# Side-chain changes in a minibinder against a bacterial protein-tyrosine-phosphatase

The target is a bacterial protein-tyrosine-phosphatase.

Target sequence: MKKILFVCHGNICRSPMAEFVMKALVQEAGRADEISVTSKAMHTDEIGSDTHYGTREVLRVHGIPFTKRSAALMQRSDYDTYDYIVGMDRENMRDLDRLTGGDPAGKTYKLLSFIGERRDVADPWYTGDFETTYRDVNAGCRALLAQICGENSGNA

Starting binder sequence: GEEEKRRFIENLRRVHDQNVRMMGRNEEQIQRMIPRLRRYLEEEYGYRLRDLYFEDGRFHFIFR

In silico complex, binder last:
Amino acid sequence: MKKILFVCHGNICRSPMAEFVMKALVQEAGRADEISVTSKAMHTDEIGSDTHYGTREVLRVHGIPFTKRSAALMQRSDYDTYDYIVGMDRENMRDLDRLTGGDPAGKTYKLLSFIGERRDVADPWYTGDFETTYRDVNAGCRALLAQICGENSGNA
Amino acid sequence: GEEEKRRFIENLRRVHDQNVRMMGRNEEQIQRMIPRLRRYLEEEYGYRLRDLYFEDGRFHFIFR
């Protein structure tokens, strides 16, 4: 079982979007018994809140299923639980570095690194542009899934 | 420039006024938004805020 944790600042916009996009991709690939996906916050601002209305709208427009869930804070013990811990931007990566003591197992990533880019996934909490964020999240998630599936084939 | 800064702040205000309305934020939730917006402006853009509050359906940004 490969375990994926997406994080963002508040766990209401970007990381739930990535969670639901990746769950849909995993299901489409027939890998739901092999890959688990969740998301959490690096900060306490939104703990207990459901997914942002803008994220829900963009998921609906793109036909991606989603369910009610509550923002939850990442704990240090999550570092031991997950195989891929994926942040959205430089702030998230600094937060992860601080929480994990420098990522000694080398399992934290910025999402767009999976498509070979150093740029951030823009935070629609500030920009209001959920479609642009969705396109980046989708691209990153597709590349991450391809990497995980290549590892399992023994030929990647 | 100063015009780009003004447009940036106005867009930020509009987005967050909409977040309050569309998510049905109560007073407690609005008060939690304020330190996040202050931190964003101060840390990412170097702005100095004298005050930031929500009144009559909109956010008010007062700079030093």
């Amino acid at each position: 079982m490969k375990k994926i944790l997406f994080v963002c600042h508040g766990n209401i916009c970007r990381s739930p979007m990535a969670e639901f996009v990746m769950k849909a991709l995993v299901q489409e690939a027939g890998r739901a018994d092999e890959i688990s996906v969740t998301s959490k916050a690096m900060h306490t601002d939104e703990i207990g809140s459901d997914t942002h209305y803008g994220t829900r709208e963009v998921l609906r427009v793109h036909g991606i299923p989603f369910t009610k869930r509550s923002a939850a804070l990442m704990q240090r013990s999550d570092y031991d639980t997950y195989d891929y811990i994926v942040g959205m931007d430089r702030e998230n990566m600094r937060d992860l570095d601080r929480l994990t003591g420098g990522d000694p197992a080398g399992k934290t990533y910025k999402l767009l690194s999976f498509i070979g880019e150093r740029r951030d996934v823009a935070d629609p909490w500030y920009t209001g542009d959920f479609e642009t964020t969705y396109r980046d999240v989708n691209a990153g998630c597709r590349a991450l899934l391809a990497q995980i599936c290549g590892e399992n084939s023994g030929n990647a | 420039g100063e015009e780009e800064k003004r447009r940036f702040i106005e867009n930020l205000r509009r987005v967050h006024d909409q977040n309050v309305r569309m998510m049905g934020r109560n007073e407690e939730q609005i008060q939690r938004m304020i330190p996040r917006l202050r931190r964003y402006l101060e840390e990412e853009y170097g702005y100095r805020l004298r005050d930031l509050y929500f009144e009559d359906g909109r956010f008010h940004f007062i700079f030093r």

All structures and binding effects described here are predicted by computation, and none has been measured.

## Leu37→Ile + Glu44→Arg

The first step, Leu37→Ile + Glu44→Arg, is predicted to bind far more tightly than the starting design. In the binder's second helix, Leu37 rests against target Trp125, whereas the isoleucine only grazes target Tyr126. Arg44 brushes target Asp120, where the glutamate had no steady partner, and may suit that acidic neighbour better. Elsewhere, binder Asn11 gains a hydrogen bond to the backbone of target Thr127, and binder His16 settles against target Tyr126. Neither change can be credited alone, and both enter the working design.

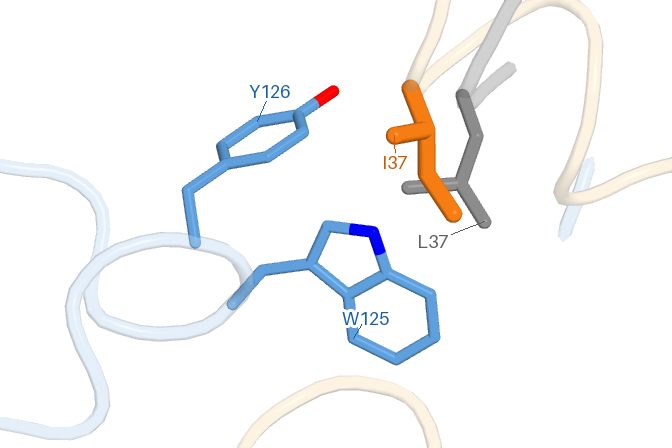
Leu37→Ile beside target Trp125 and Tyr126, with the old side chain in gray, the new one in orange and target residues in blue. Here and below, any dashes link polar atoms that lie close in one sampled model; the text counts only contacts that most of the models share.

## Asn19→His + Tyr40→Lys

In the computation, Asn19→His + Tyr40→Lys appears to compromise binding severely. Asn19, in the binder's first helix, hydrogen-bonds to target His52 and the backbone of target Trp125, while Tyr40, in the second, lies against target Tyr126. The variant has no reliable placement on the target, so either substitution could be responsible, and both are dropped.

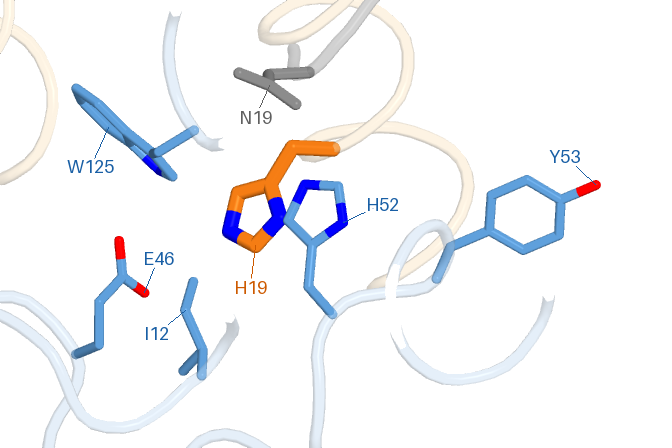
Asn19→His with target Glu46, His52, Tyr53 and Trp125.

## Tyr40→Glu

Carrying Tyr40→Glu, the binder is expected to attach much less firmly. A short, charged side chain replaces the ring that meets target Tyr126, and no dependable complex emerges. As the only change, it suggests that this aromatic pairing matters, and the working design keeps its tyrosine.

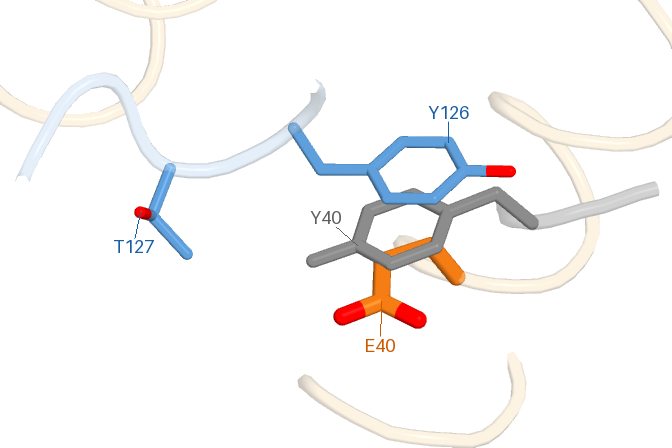
Tyr40→Glu beside target Tyr126 and Thr127.

## Met22→Lys + Tyr40→Asp

With Met22→Lys + Tyr40→Asp, the modelled binder binds far worse than the working design. Met22, in the first helix, normally leans on target Tyr53, so both changes put a charge where the binder meets a tyrosine ring. The variant's position is too uncertain to assign new contacts, and the pair is discarded.

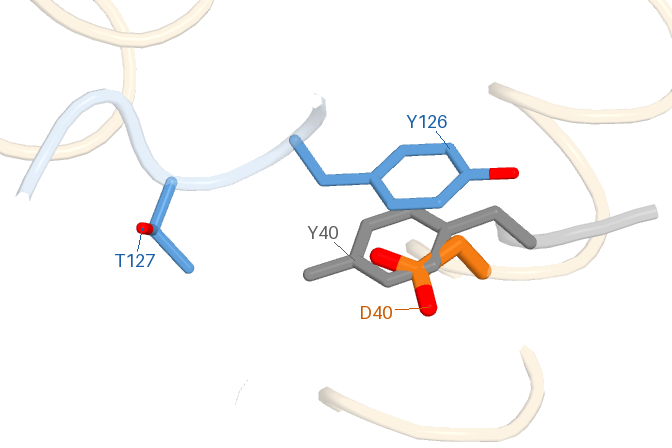
Tyr40→Asp beside target Tyr126 and Thr127.

## Gln18→Arg + Gln29→Glu

For the Gln18→Arg + Gln29→Glu variant, predicted affinity rises. Arg18, in the first helix, lies against target Tyr53 as the glutamine did, and binder Asn19 gains a hydrogen bond to that tyrosine. Position 29, in the second helix, has no lasting target contact before or after. Arginine's flat, positive end can interact favorably with an aromatic ring, which may help, although the changes are not separated. Both are carried forward.

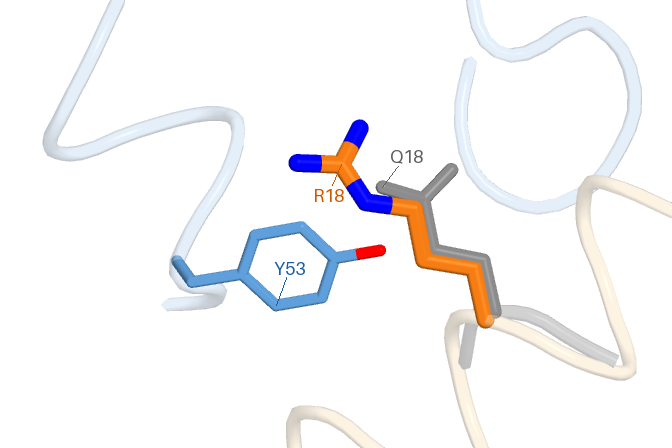
Gln18→Arg beside target Tyr53.

## Leu12→Ile + Arg36→Glu

Leu12→Ile + Arg36→Glu is computed to be probably much looser than the working design. Arg36, in the binder's second helix, forms salt bridges with target Asp45 and Asp123, hydrogen-bonds to target Tyr126 and rests on target His9 and Trp125. Glutamate gives up this network and brings a negative charge close to Asp45. In the first helix, Ile12 scarcely reaches target Tyr126, which the leucine packed against. The charge reversal is the likelier cause, but both may contribute, and neither is kept.

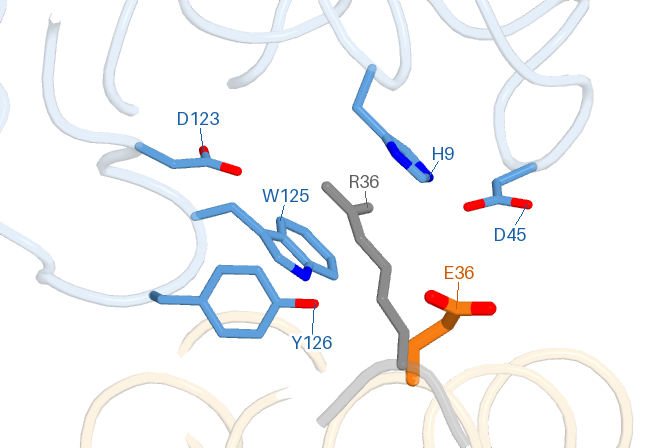
Arg36→Glu among target His9, Asp45, Asp123, Trp125 and Tyr126.

## Asn11→Ser

According to the prediction, Asn11→Ser appears to weaken binding. The asparagine, in the binder's first helix, hydrogen-bonds to the backbone of target Thr127, whereas serine finds no steady partner. Serine is also polar but is probably too short to span the gap, so Asn11 stays.

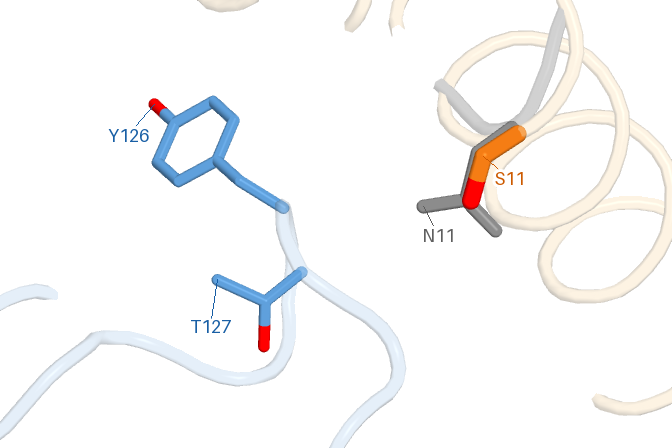
Asn11→Ser beside target Tyr126 and Thr127.

## Arg36→His + Tyr40→Arg

Carrying Arg36→His + Tyr40→Arg, the binder should, by prediction, hold the target far less firmly. Histidine is shorter than arginine and mostly uncharged, making it an unlikely substitute in the salt bridges to target Asp45 and Asp123. One helical turn away, the ring facing target Tyr126 is also removed. No trustworthy bound arrangement is found, and the working design is unchanged.

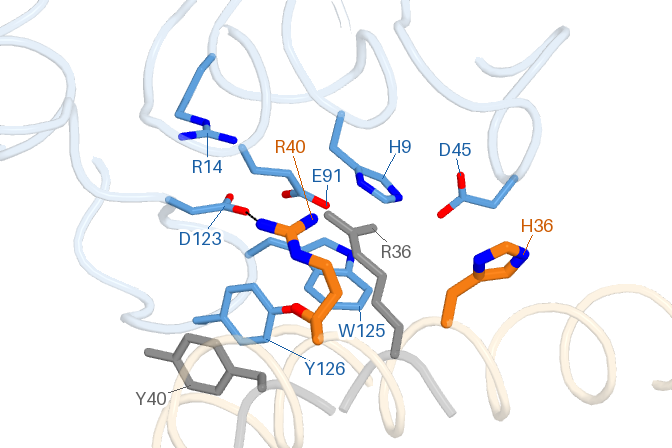
Arg36→His and Tyr40→Arg with target His9, Asp45, Asp123, Trp125 and Tyr126.

## Arg18→Tyr

With Arg18→Tyr, the binder is predicted to bind much worse than the working design. The new ring keeps the contact with target Tyr53 and adds one with target His52. However, two hydrogen bonds disappear: binder Asn11 to the backbone of target Thr127, and binder Asn19 to target Tyr53. The rigid ring may disturb the seating of the first helix, at a cost that extra packing does not repay. Arg18 is retained.

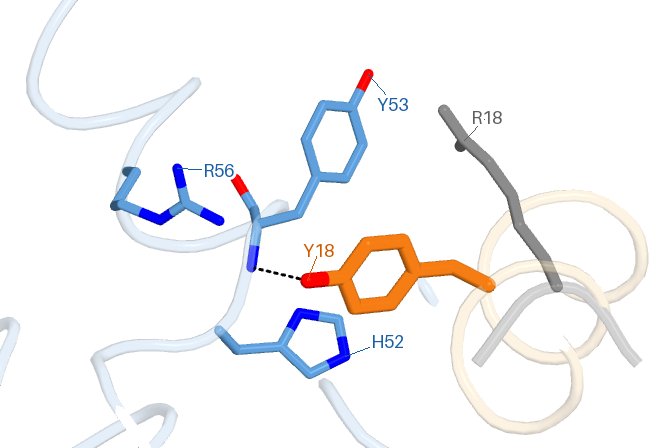
Arg18→Tyr near target His52, Tyr53 and Arg56.

## Met22→Trp + Tyr40→Met

For the Met22→Trp + Tyr40→Met variant, computed affinity falls steeply. A bulky ring replaces the flexible binder side chain at target Tyr53, and the reverse exchange occurs at target Tyr126. Both positions remain hydrophobic, yet the complex cannot be modelled with confidence, which suggests that shape matters at one site or both. The pair is set aside.

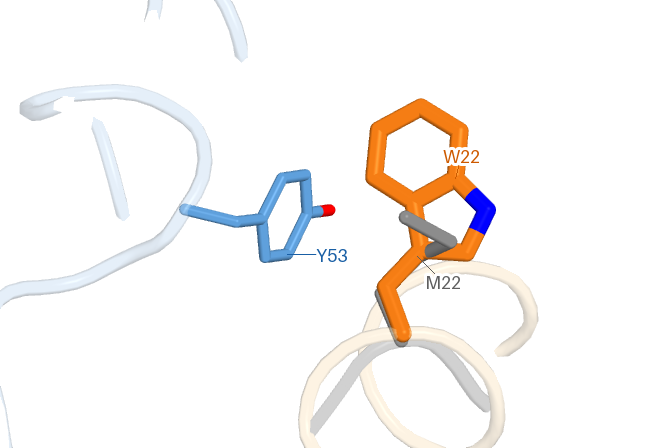
Met22→Trp beside target Tyr53, with the variant laid onto the earlier design's pose.

## Met23→Lys + Arg36→Gln

Met23→Lys + Arg36→Gln is predicted to be probably far looser than the working design. Met23, in the binder's first helix, covers target His52 and Tyr53, and lysine introduces a charge there. Glutamine at binder position 36 removes the charge that pairs with the target's aspartates. With no credible docking of the variant, these explanations remain inferences, and neither change is adopted.

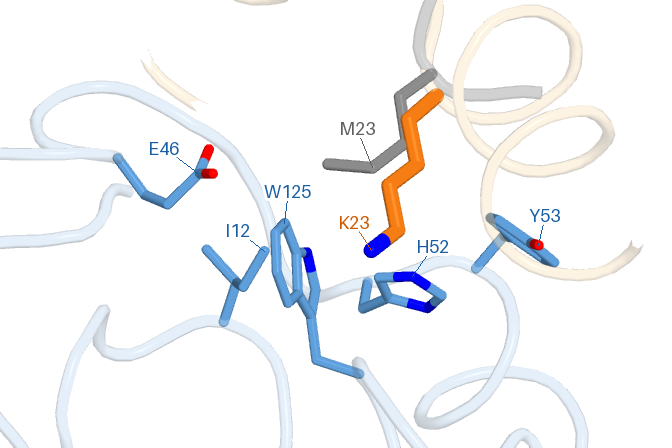
Met23→Lys near target Glu46, His52, Tyr53 and Trp125, with the variant laid onto the earlier design's pose.

## Tyr40→Trp

In the model, Tyr40→Trp appears to reduce binding. Tryptophan still lies against target Tyr126, and the loss is milder than with any non-aromatic replacement at this binder position, although most of those came with a second change. A ring seems to be preferred, but the contacts do not show why tyrosine does better. Tyr40 remains.

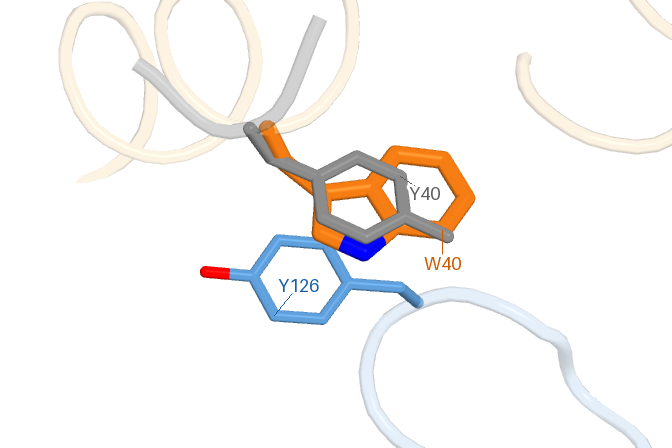
Tyr40→Trp beside target Tyr126.

## Asn19→Gln + Arg25→Val

Carrying Asn19→Gln + Arg25→Val, the binder is expected to attach far less firmly. Valine, in the loop between the binder's helices, gives up the arginine's salt bridge with target Glu46. Gln19 hydrogen-bonds to target His52 and Trp125, where the asparagine bonded to His52 and Tyr53.

The binder also shifts on the target. Its Val15 gains a backbone hydrogen bond to target Tyr53 and its Arg18 pairs with target Glu57, while its His16 leaves target Tyr126. This step alone cannot apportion the loss, and the variant is not kept.

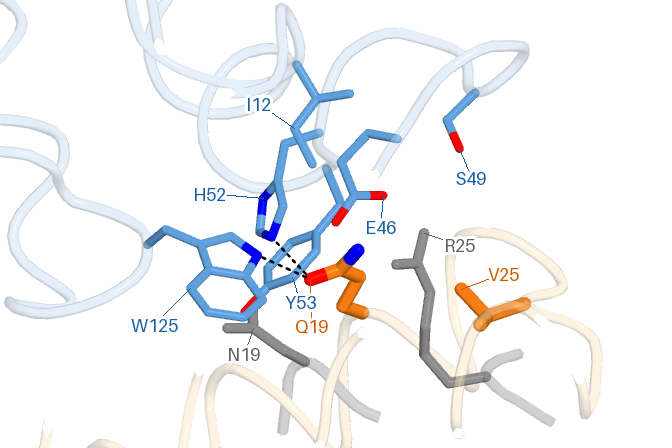
Asn19→Gln and Arg25→Val with target Glu46, His52, Tyr53 and Trp125.

## Leu12→Met + Val15→Met

With Leu12→Met + Val15→Met, both in the first helix, the modelled binder binds much worse than the working design. Val15 sits against target Gly128, and the longer methionine extends to target Trp125 and Tyr126 as well, while Met12 largely loses the leucine's contact with Tyr126. Binder Arg18 gains a salt bridge with target Glu57, but the binder's Asn11 and Asn19 lose their hydrogen bonds to target Thr127 and Tyr53, respectively, and its His16 leaves Tyr126. Added bulk may be displacing the helix. Both changes are dropped.

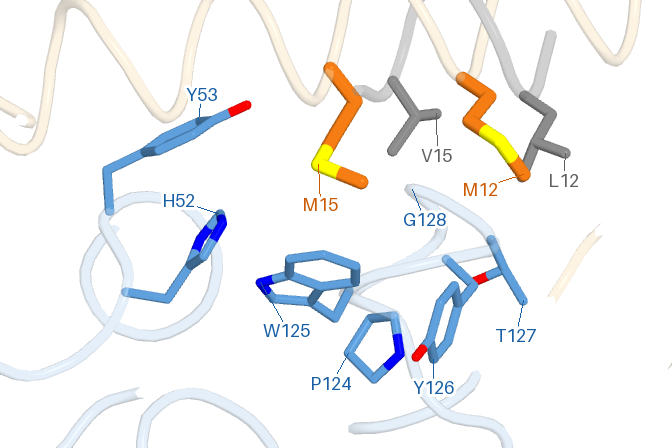
Leu12→Met and Val15→Met with target Trp125, Tyr126, Thr127 and Gly128.

## Asn19→Gln

For the variant with Asn19→Gln alone, predicted affinity rises sharply. Binder Asn19 hydrogen-bonds to target His52 and Tyr53. Glutamine, one methylene longer, bonds to His52 and to both the side chain and backbone of target Trp125, and it packs against all three residues. The extra reach apparently lets one amide join two parts of the target's surface, and Gln19 enters the working design.

This also clarifies the earlier Asn19→Gln + Arg25→Val result. The two variants differ only at binder position 25, so the valine accounts for that loss, plausibly by removing the salt bridge with target Glu46.

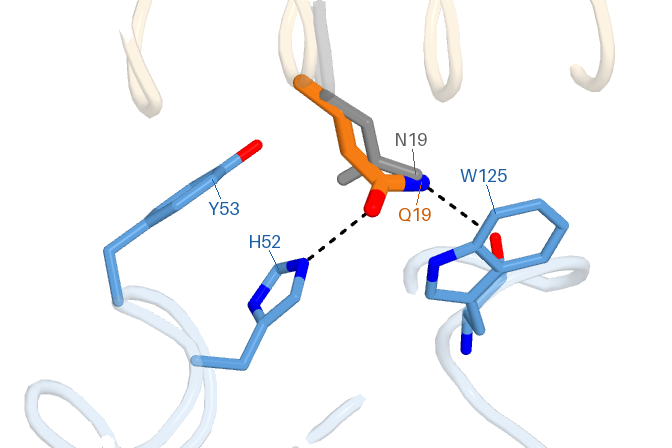
Asn19→Gln among target His52, Tyr53 and Trp125.

## Met22→Ala + Arg36→Glu

Met22→Ala + Arg36→Glu is computed to be probably much looser than the working design. Binder Ala22 still touches target Tyr53, though with a smaller side chain. Binder Glu36 keeps the packing on target Trp125 and makes a backbone hydrogen bond with target Tyr126, but it loses target His9 and turns the salt bridge with target Asp45 into a meeting of like charges. Repulsion is again a likely contributor, although the alanine's share is unknown. Neither change is kept.

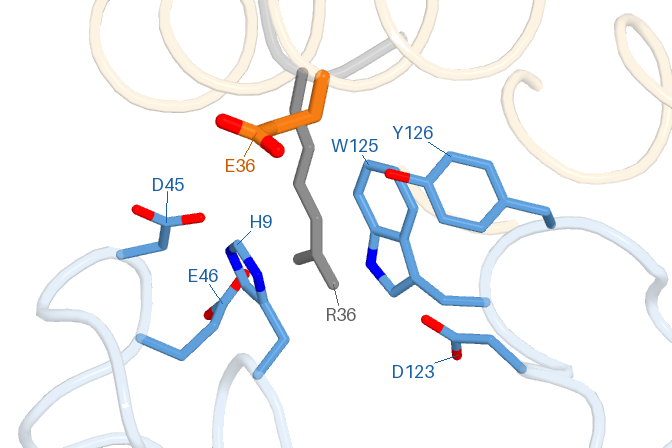
Arg36→Glu among target His9, Asp45, Asp123, Trp125 and Tyr126.

## The final design and what the target favors

The best design overall carries Gln18→Arg + Asn19→Gln + Gln29→Glu + Leu37→Ile + Glu44→Arg. It is predicted to bind far better than the starting design, with a confidently modelled interface.

Final binder sequence: GEEEKRRFIENLRRVHDRQVRMMGRNEEEIQRMIPRIRRYLEERYGYRLRDLYFEDGRFHFIFR

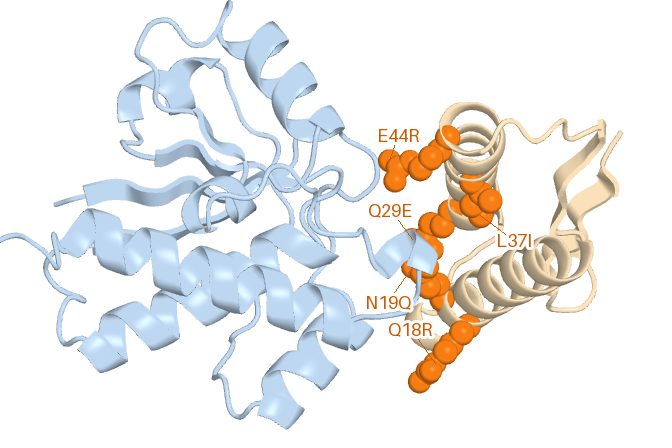
The whole final complex, with the target in pale blue, the binder in pale orange and side chains that differ from the start as orange spheres.

The predictions favor a binder that covers two aromatic patches on the target. At target Trp125 and Tyr126, they favor tyrosine at binder position 40, supported by Leu12, His16, Met33 and Ile37. At target His52 and Tyr53, the binder offers Arg18 and the flexible, nonpolar Met22 and Met23, although the methionines are varied only alongside other changes. Glutamine at binder position 19 links the two patches and gives the one gain traced to a single change.

Around these patches, the predictions favor positive side chains facing the target's acidic loop, with binder Arg25 at Glu46 and binder Arg36 at Asp45. They also favor an amide at binder position 11 that can reach the backbone of target Thr127, and they are consistent with a compact residue at binder position 15, against target Gly128.

The predictions disfavor replacing Tyr40, removing either arginine's salt bridge, or placing a negative charge near target Asp45. They also caution against added bulk on the first helix, where new contacts can come at the expense of existing hydrogen bonds.